The target is the Streptomyces alpha-1,4-glucan:maltose-1-phosphate maltosyltransferase C-terminal domain-containing protein.

Target sequence: MRDLHFHHADKDEVIVYSKRSGSNTVLVVANLDPHHTQEATVSLDMPQLGLDWHESVPVCDLLTGETYHWGRANYVRLEPGRRPAHVFSVLRPSTPQIGGSPTT

Starting nanobody, numbered sequentially: QVQLVESGGGLVQPGGSLRLSCAASRSISNALLVGWYRQAPGKERESVASHILKPFTYYADSVKGRFTISRDNAKNTVYLQMNSLKPEDTAVYYCTTLDFDTLELSWGQGTQVTVSS

This is the structural model for those sequences.
Amino acid sequence: MRDLHFHHADKDEVIVYSKRSGSNTVLVVANLDPHHTQEATVSLDMPQLGLDWHESVPVCDLLTGETYHWGRANYVRLEPGRRPAHVFSVLRPSTPQIGGSPTT
Amino acid sequence: QVQLVESGGGLVQPGGSLRLSCAASRSISNALLVGWYRQAPGKERESVASHILKPFTYYADSVKGRFTISRDNAKNTVYLQMNSLKPEDTAVYYCTTLDFDTLELSWGQGTQVTVSS
Repeated sequence: MRDLHFHHADKDEVIVYSKRSGSNTVLVVANLDPHHTQEATVSLDMPQLGLDWHESVPVCDLLTGETYHWGRANYVRLEPGRRPAHVFSVLRPSTPQIGGSPTT
Repeated sequence: QVQLVESGGGLVQPGGSLRLSCAASRSISNALLVGWYRQAPGKERESVASHILKPFTYYADSVKGRFTISRDNAKNTVYLQMNSLKPEDTAVYYCTTLDFDTLELSWGQGTQVTVSS
């Protein structure tokens, strides 16, 4: 698949992938174990996201609306019965709104 | 550009069931995300149930065990079966897709669900 990249997680049951198209970037972090909470460190291949290794950027979870700051190494806790996944929109510095047209 | 049309909303008593449908204008079998969001009066829009590519199904805590997302790929249609409905499920329900290739986020116009005795 074009522009699909997998990133590292230090737990076998945690899958991390990103997709880029134009200025849009989506990052998916999911616990594939339906029974057990997974706590993991997610290590992003920052250049594949169009970022420098030392940057951090806001990410917005499309499932919950929550915003986090993510960089090269990030902690996640993915509880199957409560929050088994994140689907992040990566917010670029020149884009003030997620997924929509700028205001007016 | 995907056009989405929701149907199946209405007025129902607590404990009742409804089945929402969302017809898509093109194939959704490879969407990165396809699912249902809802917005109650005075609240922010929230995800209710979603299919996510590689493959994962998400349900909000408030609906888990009561709602089931499914789809019929031959009809380009996604469904939300809503059982054991509660007054707090009252909202406008939106069908949503995130296209895998373009990452375009598309929304339907919504269908009202009202749970009241």

All structures and binding outcomes here are computed predictions, untested by experiment.

The starting nanobody is the first reference, and it stays so until a variant outperforms it. Its Ile52, in CDR2, rests against target Leu63 and Val87, while Phe100, in CDR3, makes a backbone hydrogen bond to target Lys19. Is predicted binding lower or higher after the replacements I52S and F100P?

Prediction: Neither; essentially the same. Ser52 loses the hydrophobic contacts, while Pro100 keeps the hydrogen bond. The nanobody shifts, and its Leu33 and Ser47 make new contacts around target Leu63, which may compensate.

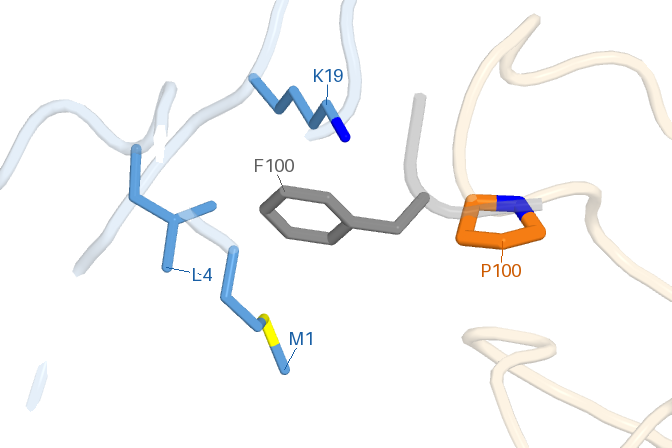
F100P near target Met1, Leu4 and Lys19, with the old side chain gray, the new one orange and target residues blue. Only one of the repeated predictions is pictured each time, with dashes for its possible hydrogen bonds; the discussion ignores those that don't recur across predictions.

Ser50, in the binder's CDR2, only grazes target Leu63. Does S50D give the target a stronger predicted partner than the reference?

Prediction: No, a weaker one. Asp50 makes the same faint contact. A carboxylate beside a leucine probably gives up some water without finding a charged partner.

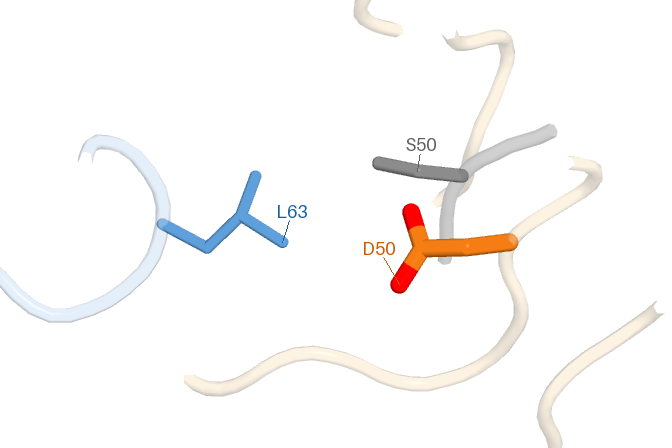
S50D beside target Leu63.

Binder Tyr58, in CDR2, lies against target Leu63. Leu103, in CDR3, nestles among target Lys19, Arg20, Ser21, Asn24, Thr25 and Val26. How does modelled binding fare with Y58W and L103Y?

Prediction: Greatly impaired. No reliable bound arrangement emerges, so there are no new contacts to read. Both replacements add bulk, and crowding at either site is plausible.

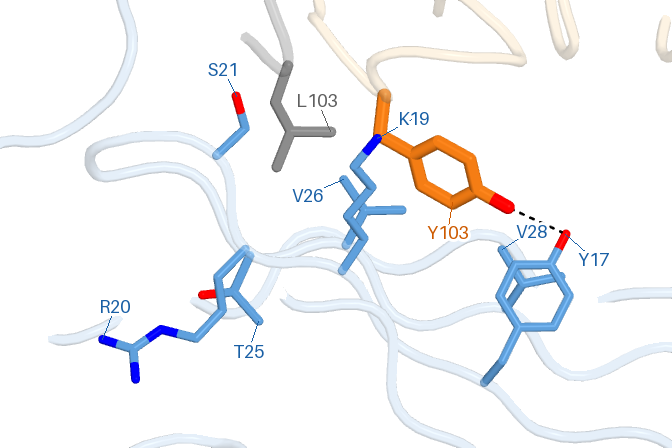
L103Y among target residues including Lys19, Ser21 and Val26.

In CDR1, binder Leu33 brushes target Leu63; in CDR3, Thr102 hydrogen-bonds through its backbone to target Ser21. Is computed binding lower or higher after L33Q and T102V?

Prediction: Lower. Gln33 has no lasting contact, and the backbone of Val102 bonds to target Asn24 instead. A polar amide may suit the leucine surface poorly, or the rearranged CDR3 bond may be the cost.

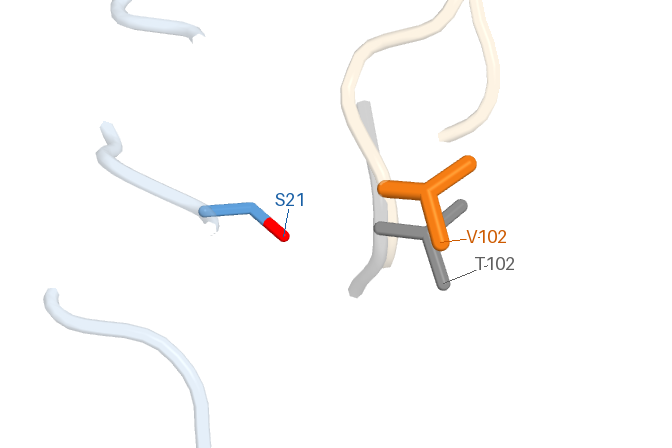
T102V next to target Ser21.

Binder Tyr58 still leans on target Leu63, and Leu103 spans target Lys19 to Ser21 and Asn24 to Val26. Do Y58R and L103M make a stronger predicted partner?

Prediction: No, a weaker one. Arg58 only skims target Leu63, Thr64 and Arg82, and Met103 retains just Lys19 and Val26. Methionine may fill that site less well than branched leucine, and Arg58 brings positive charge near another arginine. Either could be responsible.

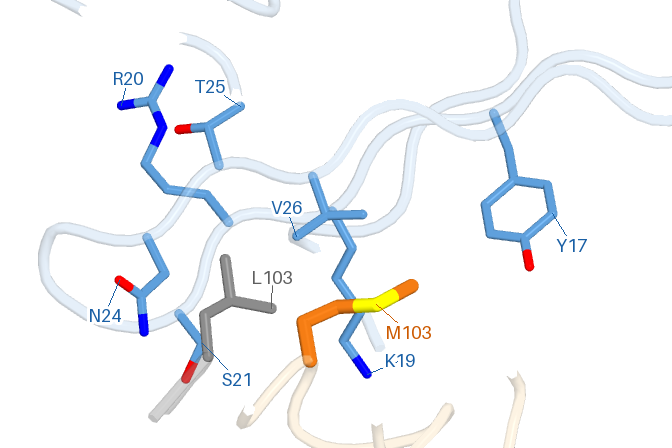
L103M with target residues including Lys19, Asn24 and Val26.

Phe56, in the binder's CDR2, sits against target Pro84 and Ala85. What is the modelled binding outcome of F56L?

Prediction: Improved binding, and this variant becomes the reference. Leu56 contacts target Ala30 instead. With only one replacement, the credit is clear: a smaller hydrophobic side chain seems to fit among these compact residues better than a rigid ring.

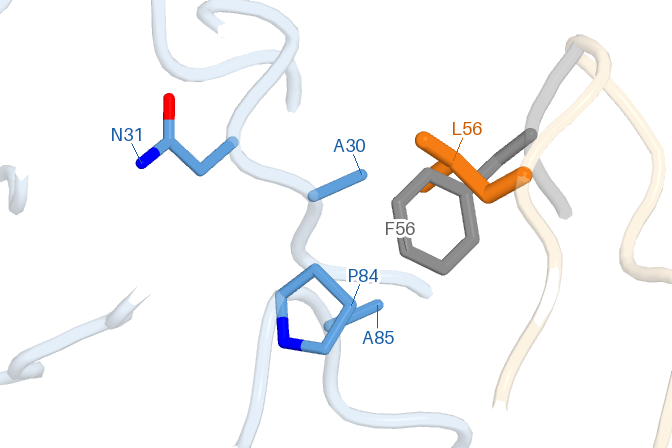
F56L near target Ala30, Asn31, Pro84 and Ala85.

Binder Leu56 now meets target Ala30, and neighbouring Thr57 just reaches target Pro84. Is predicted binding lower or higher after L56F and T57L?

Prediction: Lower. Phe56 spreads over target Ala30, Asn31 and Leu32, while Leu57 remains peripheral. Elsewhere, binder Leu32 loses target Val26, and Phe100 loses its packing against target Lys19. This fits the preference for leucine at 56, though Leu57 may contribute.

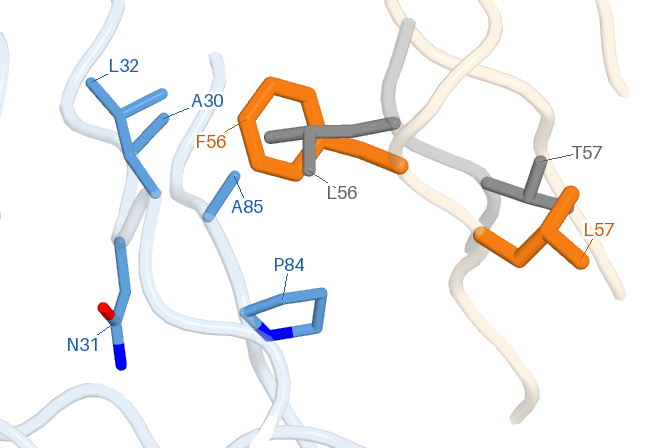
L56F and T57L near target Ala30, Asn31, Leu32 and Pro84.

The binder's Leu32, in CDR1, touches target Val26. Its Phe100 both lies against target Lys19 and bonds to it through the backbone. Do L32Y and F100E give a stronger computed partner?

Prediction: No, a much weaker one. Tyr32 contacts Lys19 instead of Val26. Glu100 keeps the backbone bond but loses the packing, and forms no salt bridge with the lysine. Binder Asp101 also loses its backbone bond to Lys19. More polar side chains may suit this largely hydrophobic strand surface poorly.

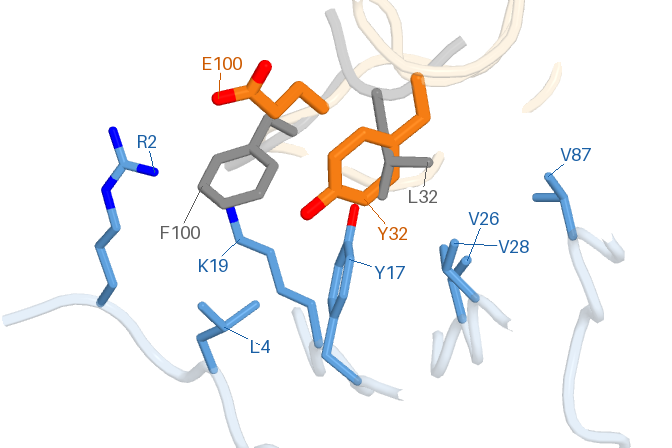
L32Y and F100E around target Tyr17, Lys19 and Val26.

Binder Thr57 has only a glancing contact with target Pro84. How does modelled binding respond to T57I?

Prediction: Essentially unchanged, so the reference stays. Ile57 hovers near target Gly81 and Pro84, probably too far out for its hydrophobicity to matter much. Gains and losses elsewhere appear to cancel.

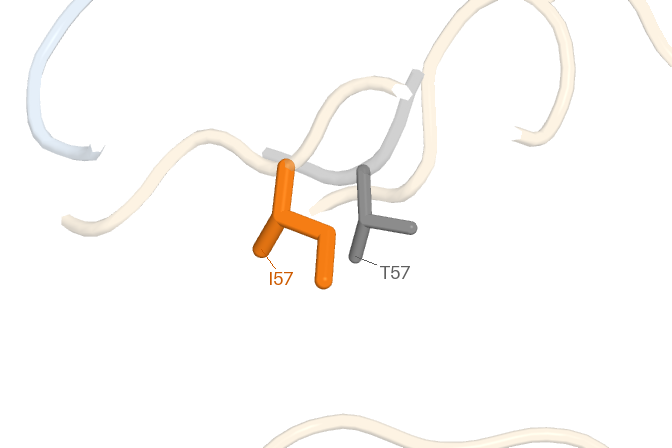
T57I, with no target residue close enough to be drawn.

Binder Leu32 rests on target Val26, and Thr57 skirts target Pro84. Is predicted binding lower or higher after L32I and T57I together?

Prediction: Higher, and both are carried into the new reference. Ile32 lightly touches target Tyr17, Val26, Val28 and Val87, while Ile57 stays marginal. Binder Ile52 trades target Val87 for Ala85, and Leu56 gains Pro84. Since T57I alone is neutral, the gain points to L32I, at least alongside Ile57, though its faint contacts do not explain why.

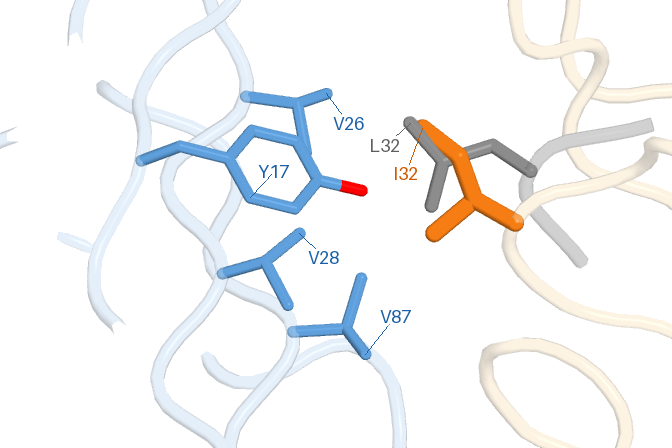
L32I facing target Tyr17, Val26, Val28 and Val87.

In this reference, binder Leu33 contacts target Val87, while Leu105, in CDR3, has no consistent partner. Do L33F and L105R offer the target a stronger predicted binder?

Prediction: No, an equivalent one. Phe33 covers target Leu62, Leu63 and Val87, and Arg105 hydrogen-bonds to the backbone of Leu62. Binder Tyr58, however, slips from target Leu63 to Thr64, which may offset these additions.

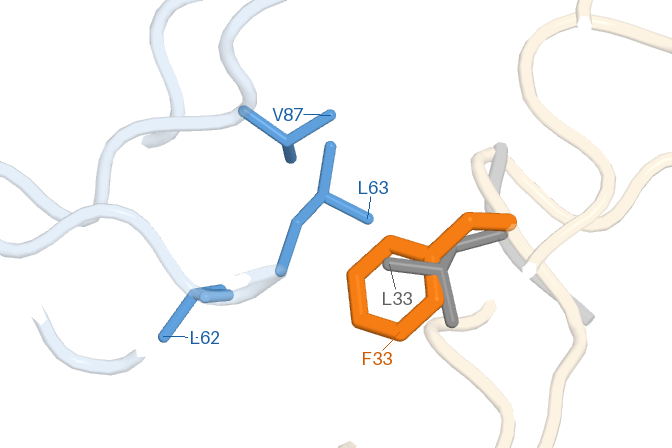
L33F against target Leu62, Leu63 and Val87.

Binder Leu33 again starts on target Val87, and Asp101, in CDR3, makes a backbone hydrogen bond to target Lys19. What is the computed binding outcome of L33F with D101M?

Prediction: Effectively unchanged. Phe33 covers the same three hydrophobic residues, and the backbone of Met101 bonds to target Lys19 and Ser21. Backbone bonds need no particular side chain, which may explain why the charge can go.

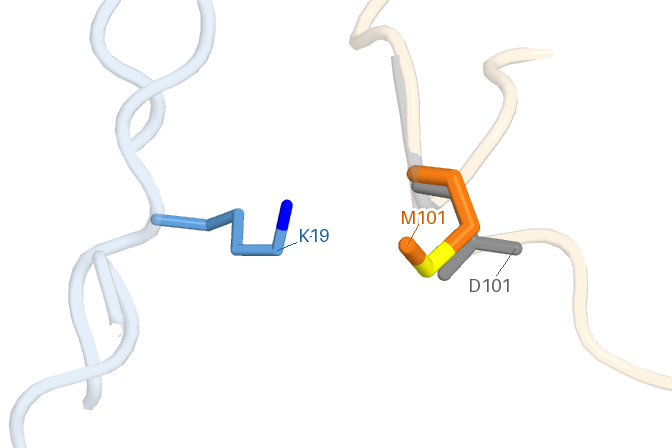
D101M beside target Lys19.

Binder Leu105 has no stable hold on the target. Is modelled binding lower or higher after L105R alone?

Prediction: Neither; about the same. Arg105 only brushes target Leu62 this time. The position probably lies at the rim, where a charged side chain can stay in water at little cost or benefit.

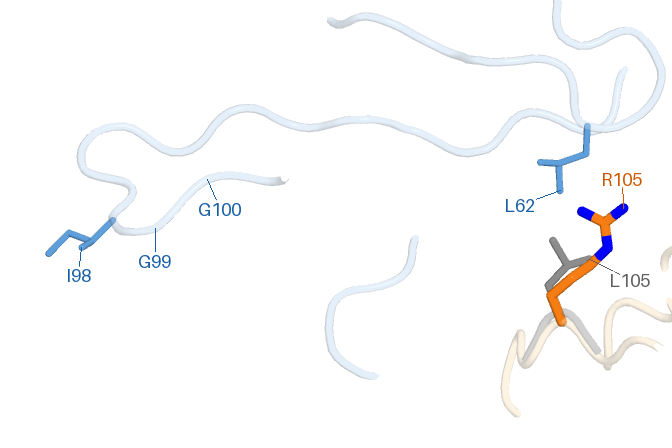
L105R near target Leu62, Ile98, Gly99 and Gly100.

Binder Leu33 touches target Val87, whereas Lys54, in CDR2, makes no persistent contact. Do L33F and K54G produce a stronger predicted partner?

Prediction: Yes, a stronger one, and it becomes the reference. Phe33 covers target Leu62, Leu63 and Val87, and Gly54 stays off the target. Binder Tyr58 gains target Thr64, and Tyr59 forms a backbone-to-backbone hydrogen bond with target Arg82. Both earlier Phe33 variants are neutral, so glycine may help by letting CDR2 settle differently, although K54G is never tried alone.

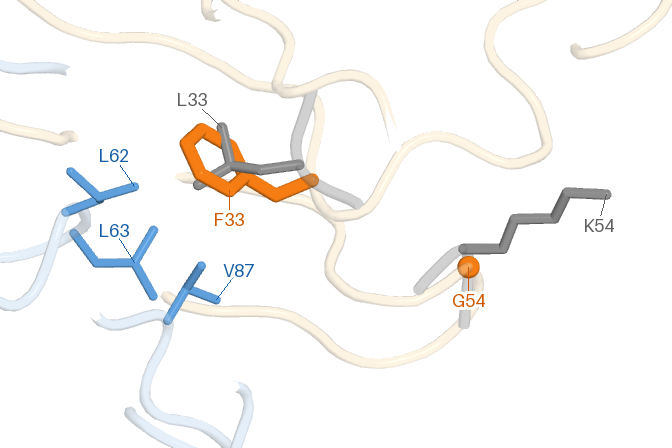
L33F and K54G, with target Leu62, Leu63 and Val87.

Binder Leu56 now lies on target Pro84, and Tyr58 on target Leu63, Thr64 and Arg83. How does computed binding fare with L56W and Y58W?

Prediction: Severely impaired. Trp56 reaches target Ala30, Asn31, Leu32 and Pro84, bonding to the Asn31 backbone. Trp58 meets target Thr64 and Pro84 and bonds to the Arg82 backbone. Yet binder Tyr58's contact with Leu63 is gone, as are Ser47's contact with it and Tyr59's bond to Arg82. The large rings probably displace a better-fitting arrangement.

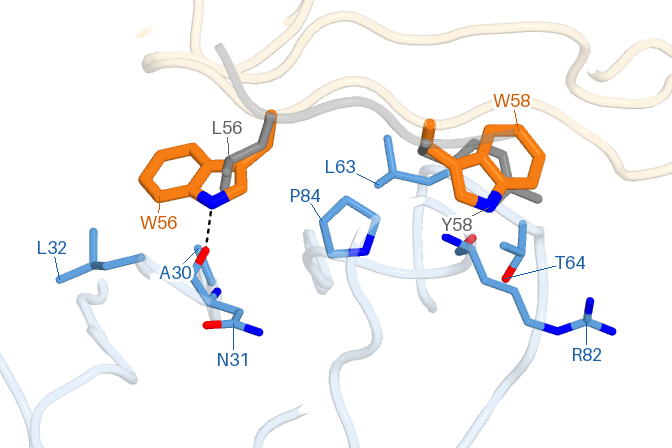
L56W and Y58W among target residues including Asn31, Leu63, Arg82 and Pro84.

Binder Ile52 contacts target Leu63 and Ala85. Phe100 sits against target Leu4, Tyr17 and Lys19, with its backbone bonded to Lys19. Is predicted binding lower or higher after I52Y and F100W?

Prediction: Far lower. Tyr52 meets target Val28, Ala85 and Val87, while Trp100 swaps Tyr17 for Met1 and keeps the bond. The nanobody shifts: its Ile32 and Phe33 lose target Val87, and Phe33 also loses Leu62. Added bulk at either position may lever CDR1 away.

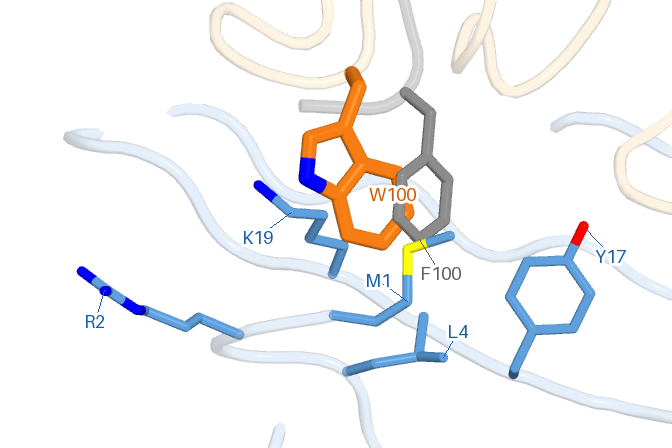
F100W near target Met1, Leu4, Tyr17 and Lys19.

Binder Ile32 rests on target Val87, and Phe33 on target Leu62, Leu63 and Val87. Does restoring both leucines, with I32L and F33L, give a stronger modelled partner?

Prediction: No, an equivalent one, and the reference stands. Binder Leu32 contacts target Val28 and Val87, while Leu33 only grazes Leu63. With Gly54 present, either hydrophobic pair seems adequate, which indirectly supports a role for that glycine.

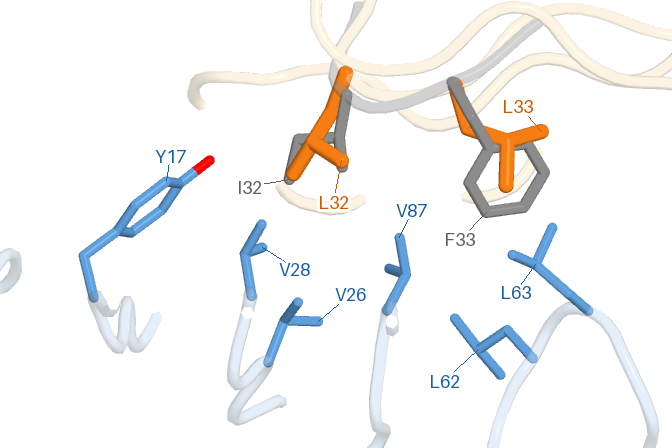
I32L and F33L facing target residues including Val28, Leu62, Leu63 and Val87.

Binder Tyr58 touches target Leu63, Thr64 and Arg83, and Leu105 now touches target Gly99. What is the predicted binding outcome of Y58G with L105M?

Prediction: About unchanged. Gly58 only skims target Gly81, Arg82 and Pro84, and Met105 contacts target Leu62. Binder Tyr37 gains packing and a hydrogen bond at target Leu63, perhaps making up for the missing ring.

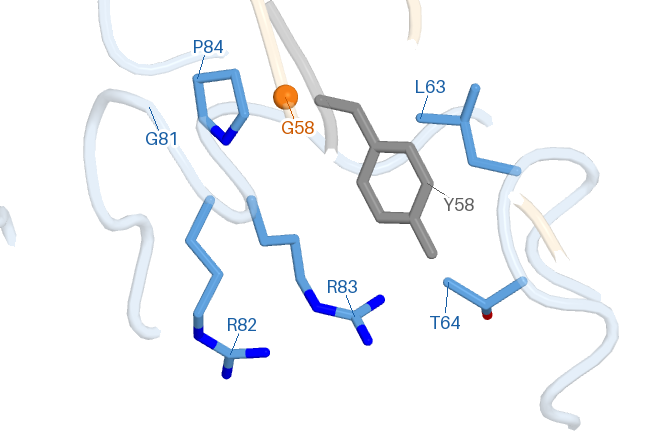
Y58G near target Leu63, Thr64 and the Gly81 to Pro84 loop.

The best design overall carries L32I, L33F, K54G, F56L and T57I. Its interface is confidently modelled, and its predicted binding is far better than the starting nanobody's.

Final sequence: QVQLVESGGGLVQPGGSLRLSCAASRSISNAIFVGWYRQAPGKERESVASHILGPLIYYADSVKGRFTISRDNAKNTVYLQMNSLKPEDTAVYYCTTLDFDTLELSWGQGTQVTVSS

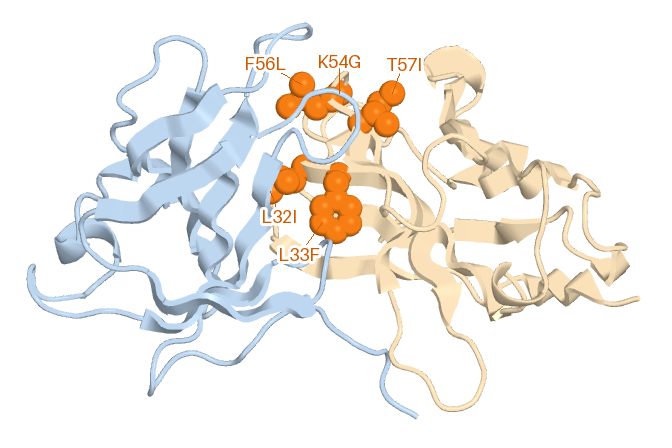
The final complex, with the target pale blue, the binder pale orange and side chains that differ from the start as orange spheres.

For this target, the predictions favor hydrophobic cover of modest size over Leu62, Leu63, Val87 and the neighbouring strands. The binder supplies it with isoleucine or leucine at 32, phenylalanine or leucine at 33, Ile52, and Leu53 against target Tyr17 and Val28. Leucine at 56, beside target Pro84, has the clearest individual support. Glycine at 54 appears helpful without touching the target.

In CDR3, the predictions favor keeping Leu103 in its site between target Lys19 and Val26, along with the backbone bonds from binder positions 100 and 102 to target Lys19 and Ser21. Binder Tyr37 bonds to the backbone of target Leu62, while Tyr59 and Asp61 hold target Arg82 through a backbone bond and a salt bridge. Binder positions 57, 101 and 105 look tolerant, and even the ring at 58 can go in one pairing.

The predictions disfavor aspartate at binder position 50 and aromatic rings at 56. Variants with tryptophan at 58 or 100, tyrosine at 32, 52 or 103, glutamate at 100, glutamine at 33, valine at 102, arginine at 58 or methionine at 103 also do worse, though these come in pairs and the blame cannot be divided. Side chains that fit without disturbing their neighbours fare better in the models than larger ones that simply touch more of the target.